The target is the UspA stress protein from Alphaproteobacteria.

Target sequence: MYHRILVALSLEHGISERALETARALAAEGASIRAVHVIEPPNPAVRAYLDADLVAKARADAEARLRARVADAPGVEPVLLSGHSSRALTEYATDMGIDLIIVGSHRPGLSDYFLGTTAARVVRHAPCTVMVLR

Starting binder sequence: LSEDEIEEIVKKLLKILRYLLKKIDKEDDDDDDDDDDDEEEIIEKLIKIVFKAITKIIKENPSAQPFFRELLRVVYGNSY

Predicted complex (target, then binder):
């Protein structure tokens, strides 16, 4: 059983329901479950033209979508991070003492046989057990 | 302009922005100072113009507000 579980979610349709059910099934009594999404940096070519209002709207919209994804999962804490996905996830896991990371194997619309770059890097660099859901 | 015409304009501008961002990402330097540097500068200027046009239309036209999320997906990519 695991005591501090990180579930990496995308804000698009995907395996979030299965991932949260899996986390709950593997959770020890009194375990924490965090549903984590990472907003990556915007394309460098437009970064200078993103004013503070637009950035704030992007973050608020992402936070609302993340909360909606966990609305039916009592006790799951939504967490929004910024940075490069694999680095942000693995650093957060180290800082928070996460003992299980659950990630999806690919983004929606990709071929089923490819392991996504984020998942592959999390497996390589995570400080704990990683479960890759397909 | 009608709401349908505004929607069509925003869709075209988003398509152009997506193309220009793809093009600038593919133009990773081969370490040459030639005409390709001038092309990149032109593409960067076009990105600025198109991006600002899209944001202006969305801000000024309530019917175009739903395109805000698509703009952010183009700019932030799949993480958004």

All structures and binding outcomes here are computed predictions, not measurements.

What does the replacement E44W do on the binder's second helix, where Glu44 has no lasting contact with the target? Predicted binding is reduced, so the starting design remains the baseline. The tryptophan rests on target Ala45, while binder Arg73 loses its salt bridge to target Glu12. That loss may outweigh the new contact.

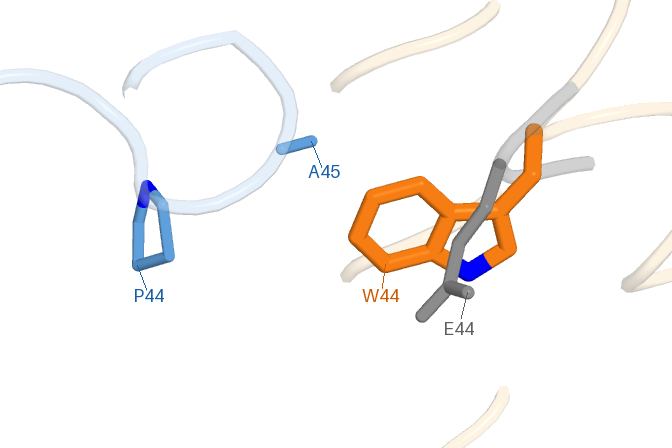
E44W near target Pro44 and Ala45, with the old side chain gray, the new one orange and target residues blue. Here and below, any dashes link polar atoms that lie close in one sampled model; some don't hold up in repeat predictions, and the text doesn't count them.

How does D25H/Y76D/Y80L fare? Binder Asp25 hydrogen-bonds to target Asn43, Tyr76 lies against target Ile39, Pro41, Pro42 and Ala58, and Tyr80 meets target Ala58, Asp61 and Arg65. The variant is predicted to bind far worse. It cannot be placed reliably on the target. Losing two aromatic rings and putting a charge into a nonpolar patch are plausible causes, but no one replacement can be blamed.

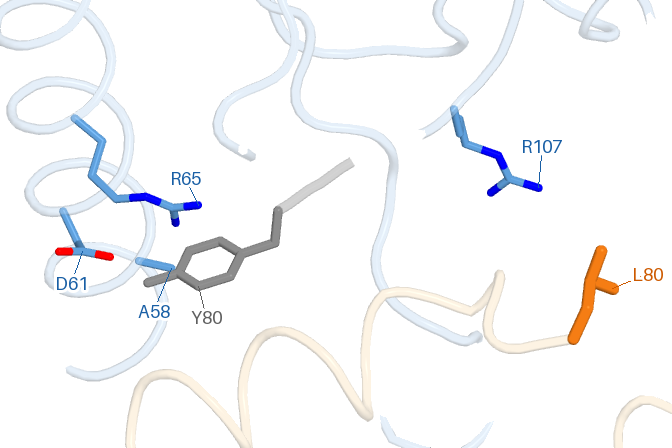
Y80L, laid onto the earlier design's pose, with target Ala58, Asp61, Arg65 and Arg107.

What about N61V/F68Y/S79N? Binder Asn61 has no regular partner, Phe68 touches target Leu54 and Lys57, and Ser79 lies against target Ile39 and Glu40, with hydrogen bonds to His37 and Glu40. Predicted binding is improved, and this variant becomes the baseline. Val61 stays free, Tyr68 keeps the same partners, and Asn79 only grazes target His37. Binder Tyr80 trades packing on target Asp61 for Ala62 and Arg65, and gains a hydrogen bond to the Ala58 backbone. That reseating may explain the gain, though the responsible replacement is unknown.

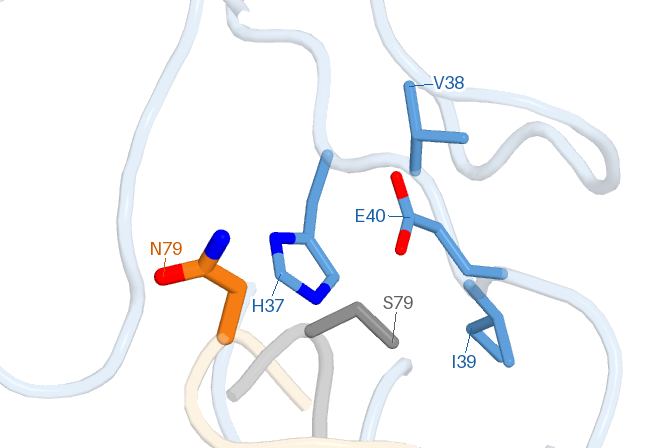
S79N with target His37, Val38, Ile39 and Glu40.

What happens with Y76R, on the third helix, where the tyrosine covers target Ile39, Pro42 and Ala58? Predicted binding is greatly reduced. Arginine keeps the first two but loses Ala58, as does binder Tyr80, and binder Val75 leaves target Pro42 and Leu50. This nonpolar patch probably suits a ring better than a flexible, charged chain.

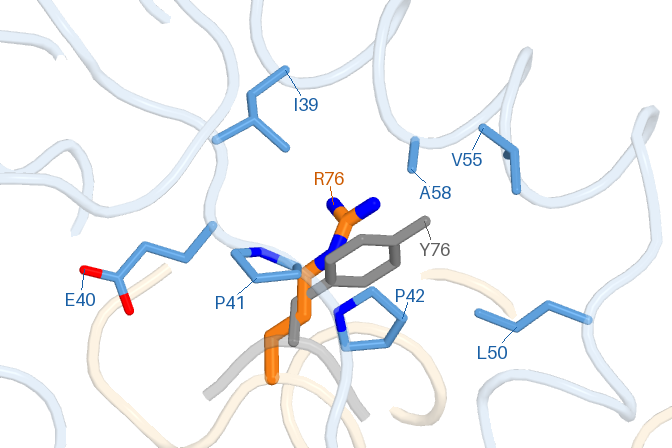
Y76R with target Ile39, Glu40, Pro41, Pro42, Leu50, Val55 and Ala58.

Does N78S matter in the binder's tail, where Asn78 only brushes target Glu12 and Arg107? Predicted binding is essentially unchanged, and the baseline stands. Serine hydrogen-bonds to Arg107, but a bond at the rim may be worth little more than one to water.

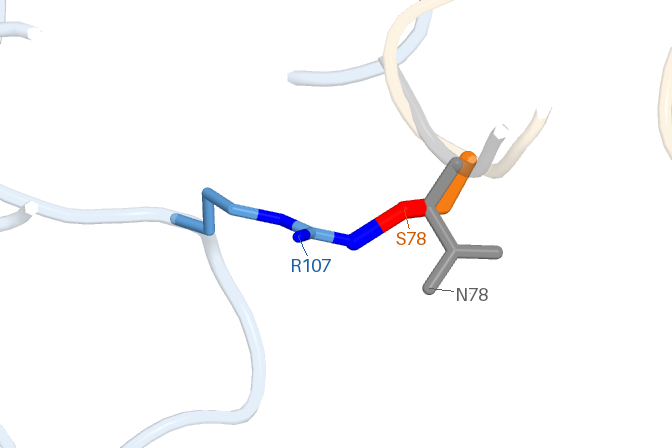
N78S beside target Arg107.

What comes of D4K, a charge reversal at a first-helix position with no target partner? The variant is predicted to bind about as well, and is not kept. Lysine finds no partner either, which probably explains the indifference.

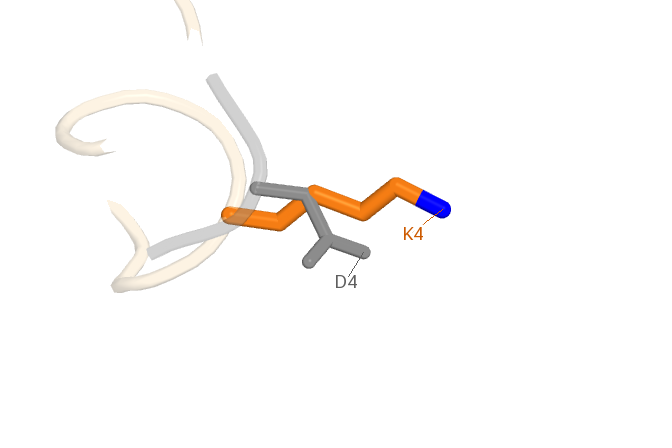
D4K, with no target residue near enough to draw.

How does the interface take I47W, which enlarges a second-helix residue resting on target Ala45? This variant is predicted to bind much worse. Tryptophan reaches target Val46 and Tyr49 instead. Binder Leu21 also picks up Val46, but binder Phe51 and Val75 lose it, and Val75 gives up its backbone hydrogen bond to target Asn43. The bulky ring seems to disturb its neighbours' fit.

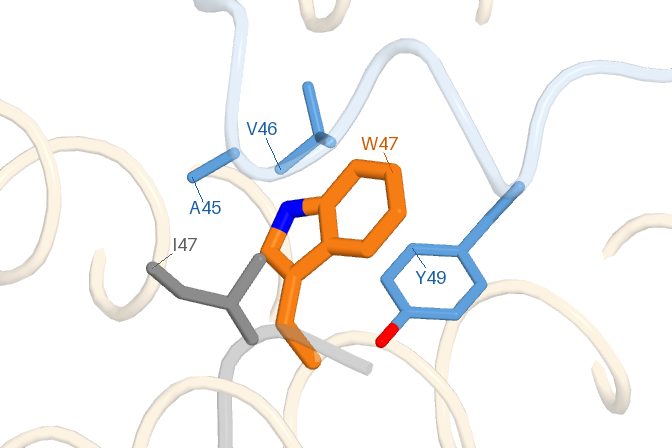
I47W with target Ala45, Val46 and Tyr49.

What does Y80M do? The binder's terminal tyrosine lies against target Ala58, Ala62 and Arg65, and hydrogen-bonds to Ala58, Asp61 and Arg65. Predicted binding is reduced. Methionine settles elsewhere, on target Leu89, Val103 and Thr118, with a backbone hydrogen bond to Ser10. The new site apparently does not repay the loss of the old.

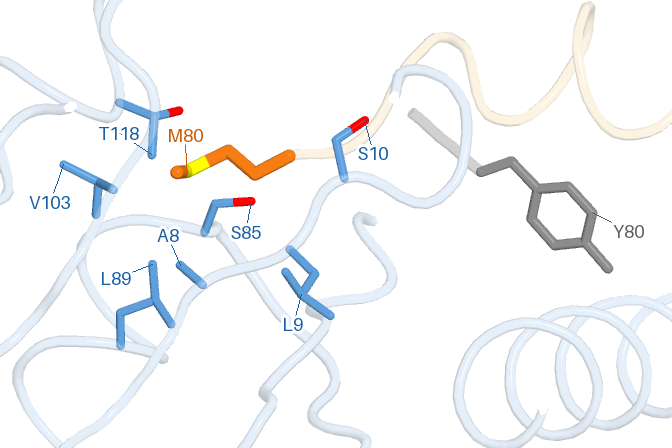
Y80M, with the old binder laid onto the new pose, near target Ser10, Leu89, Val103 and Thr118.

What if N78P stiffens the tail where the asparagine skims target Glu12 and Arg107? Predicted binding hardly changes, so Asn78 stays. Proline still skims Glu12, and binder Asn79 gains contacts with target Ser10 and Leu11, while binder Asp25 loses its hydrogen bond to target Asn43. These shifts may cancel.

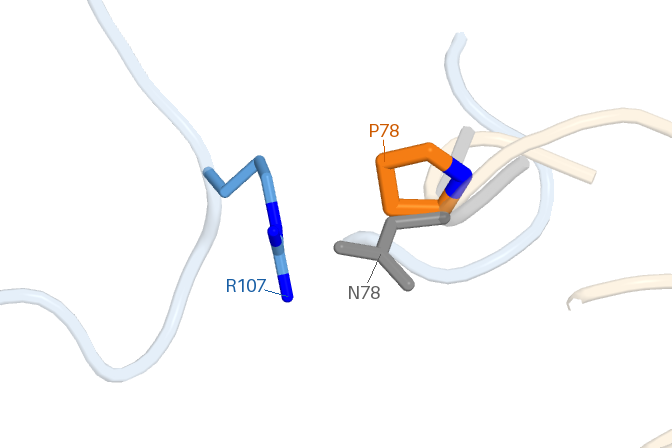
N78P beside target Arg107.

How does F51M/L71F/L72K compare? Binder Phe51 spans target Val46, Tyr49, Leu50 and Leu54, Leu71 has no persistent contact, and Leu72 sits on target Leu54 and Ala58. Predicted binding is sharply reduced. Met51 loses target Leu54, Phe71 reaches target Leu50, and Lys72 ends up near the positive charge of target Arg65. Binder Arg69 also loses its salt bridge to target Asp61. Repulsion and thinner packing are likely contributors, though their shares cannot be separated.

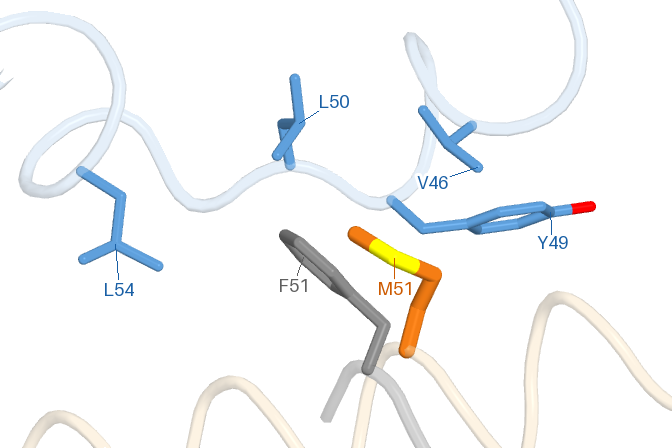
F51M with target Val46, Tyr49, Leu50 and Leu54.

And L46Q/Y68W/Y80F? Binder Leu46 has no stable partner, Tyr68 touches target Leu54 and Lys57, and Tyr80 packs and hydrogen-bonds along the target helix from Ala58 to Arg65. Predicted binding is about the same, and the baseline holds. Gln46 stays free, and Trp68 keeps both partners. Phe80 loses the hydrogen bonds to target Ala58 and Asp61 but keeps its packing and adds Ile39. This suggests that the ring matters more than the hydroxyl, although the replacements could offset one another.

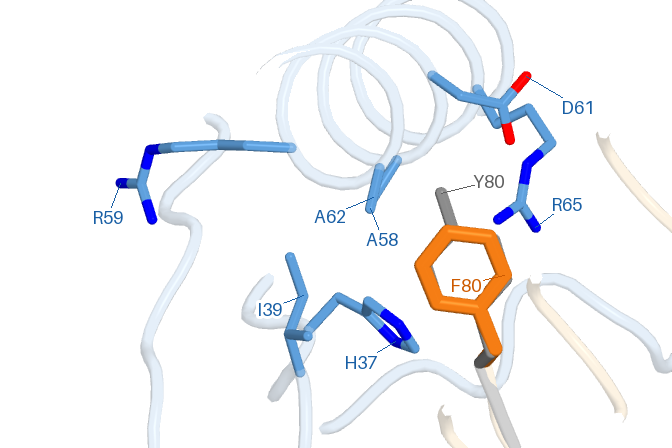
Y80F with target Ile39, Ala58, Asp61, Ala62 and Arg65.

What follows from L72F, where the leucine meets target Leu54 and Ala58? The variant is predicted to bind better and becomes the baseline. Phenylalanine keeps Ala58 and exchanges Leu54 for target Lys57. Its flat face probably covers the small alanine and the lysine's hydrocarbon stem more fully.

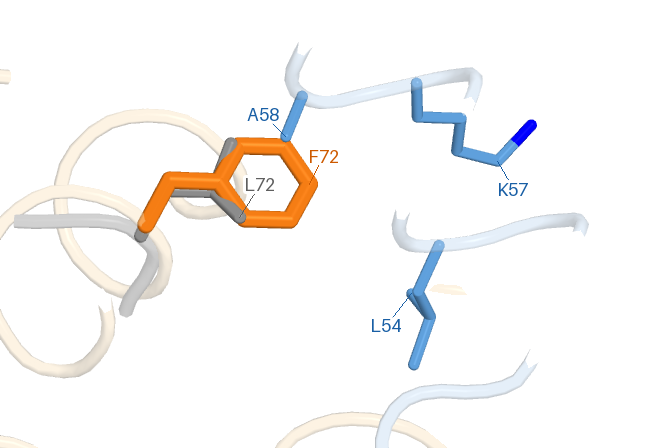
L72F with target Leu54, Lys57 and Ala58.

Where does F72M/R73I/N79M lead? Binder Phe72 covers target Lys57 and Ala58, Arg73 forms a salt bridge with target Glu12, and Asn79 just reaches target His37. Predicted binding is greatly reduced. Met72 keeps only Ala58, and Ile73 touches Glu12 without a charge to pair with it. Met79 moves onto target Ile39, Ala58 and Ala62, while binder Tyr80 loses hydrogen bonds to target His37 and Ala58. The missing ring, the broken salt bridge and crowding of Tyr80 could each contribute.

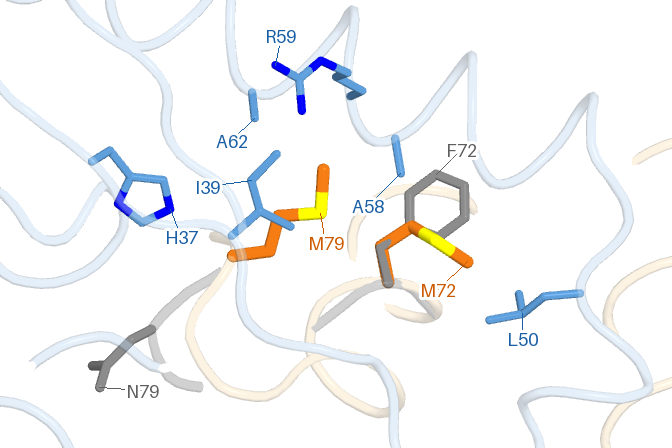
N79M and F72M, with the old binder laid onto the new pose, near target His37, Ile39, Ala58 and Ala62.

What is the effect of E3D/Y19K/N78P? Binder Glu3 and Tyr19 have no sustained contacts, and Asn78 lightly touches target Glu12. Predicted binding is effectively unchanged, and none is carried forward. The first two positions remain free and proline keeps the faint contact, so all three seem peripheral.

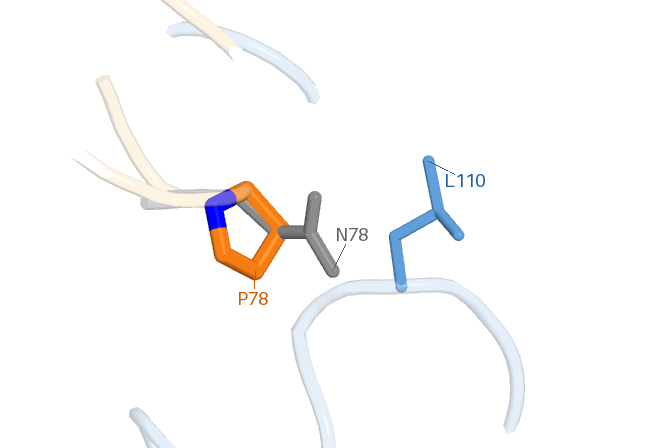
N78P beside target Leu110.

How about Y80R, given that the tyrosine now engages target His37 as well as Ala58, Asp61, Ala62 and Arg65? This variant is predicted to bind worse. Arginine leaves that site and merely grazes target Arg107. Gains elsewhere, including a salt bridge from binder Lys59 to target Asp51, apparently cannot replace the aromatic anchor.

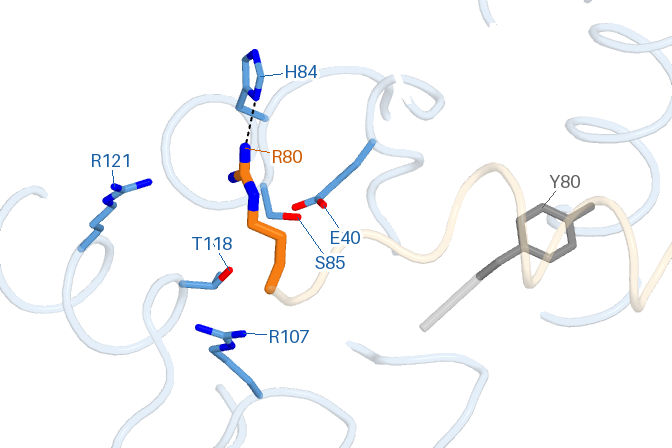
Y80R, with the old binder laid onto the new pose, near target Glu40, His84, Ser85, Arg107, Thr118 and Arg121.

Does I24L register, where the isoleucine only just meets target Ala45? Predicted binding stays level, so Ile24 remains. Leucine makes the same marginal contact, probably too slight for side-chain shape to count.

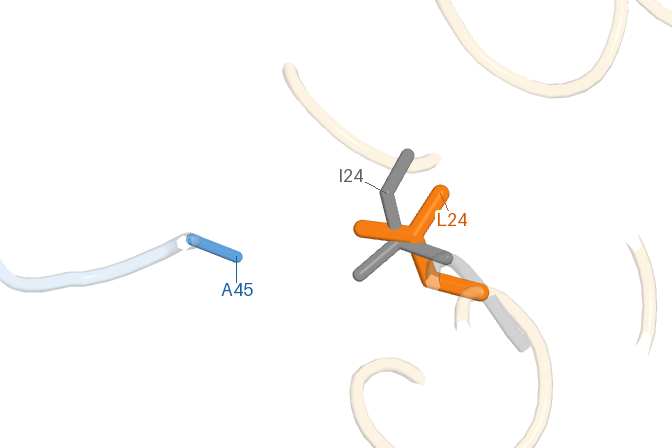
I24L beside target Ala45.

What does L14I bring, at a first-helix position that does not engage the target? The variant is predicted to bind about as well as the baseline and is not adopted. Isoleucine is also uninvolved. Binder Thr55 gains a contact with target Leu54, for no evident reason and with no clear benefit.

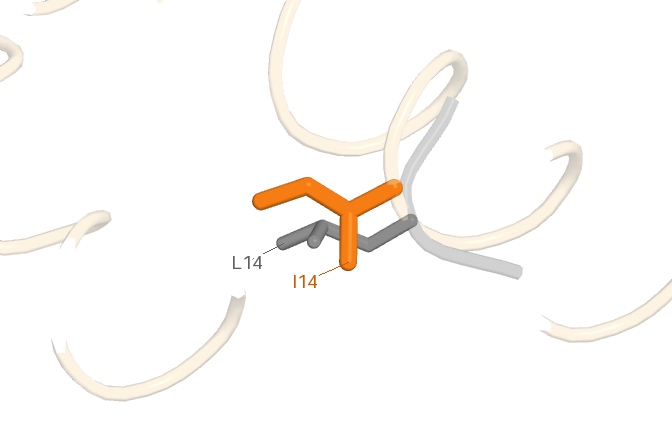
L14I, with no target residue near enough to draw.

The best design overall carries N61V/F68Y/L72F/S79N. It is predicted to bind far better than the start, and its interface is modelled with confidence.

Final binder sequence: LSEDEIEEIVKKLLKILRYLLKKIDKEDDDDDDDDDDDEEEIIEKLIKIVFKAITKIIKEVPSAQPFYRELFRVVYGNNY

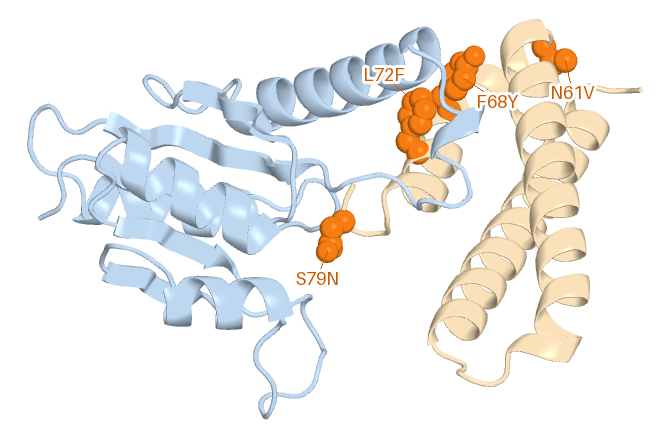
The whole final complex, with the target pale blue, the binder pale orange and side chains that differ from the start as orange spheres.

So what does this target want from a binder? The predictions favor aromatic rings gathered around target Ala58. On the binder, these are Phe72, which also reaches target Lys57, Tyr76, which covers target Ile39 and Pro42, and tyrosine or perhaps phenylalanine at 80, against target Ala62 and Arg65. An aromatic residue at binder position 68 extends this surface, while binder Phe51 and Val75 cover the nonpolar patch around target Val46 and Leu50. The best model also keeps hydrogen bonds from binder Asp25 and the Val75 backbone to target Asn43, and salt bridges from binder Arg69 and Arg73 to target Asp61 and Glu12, respectively, though no variant isolates their worth.

The predictions disfavor tryptophan at binder positions 44 and especially 47, a charge at 76 and possibly 72, and flexible chains in place of the ring at 80. The replacements tried on the first helix away from Asp25, and those at 78, make little predicted difference.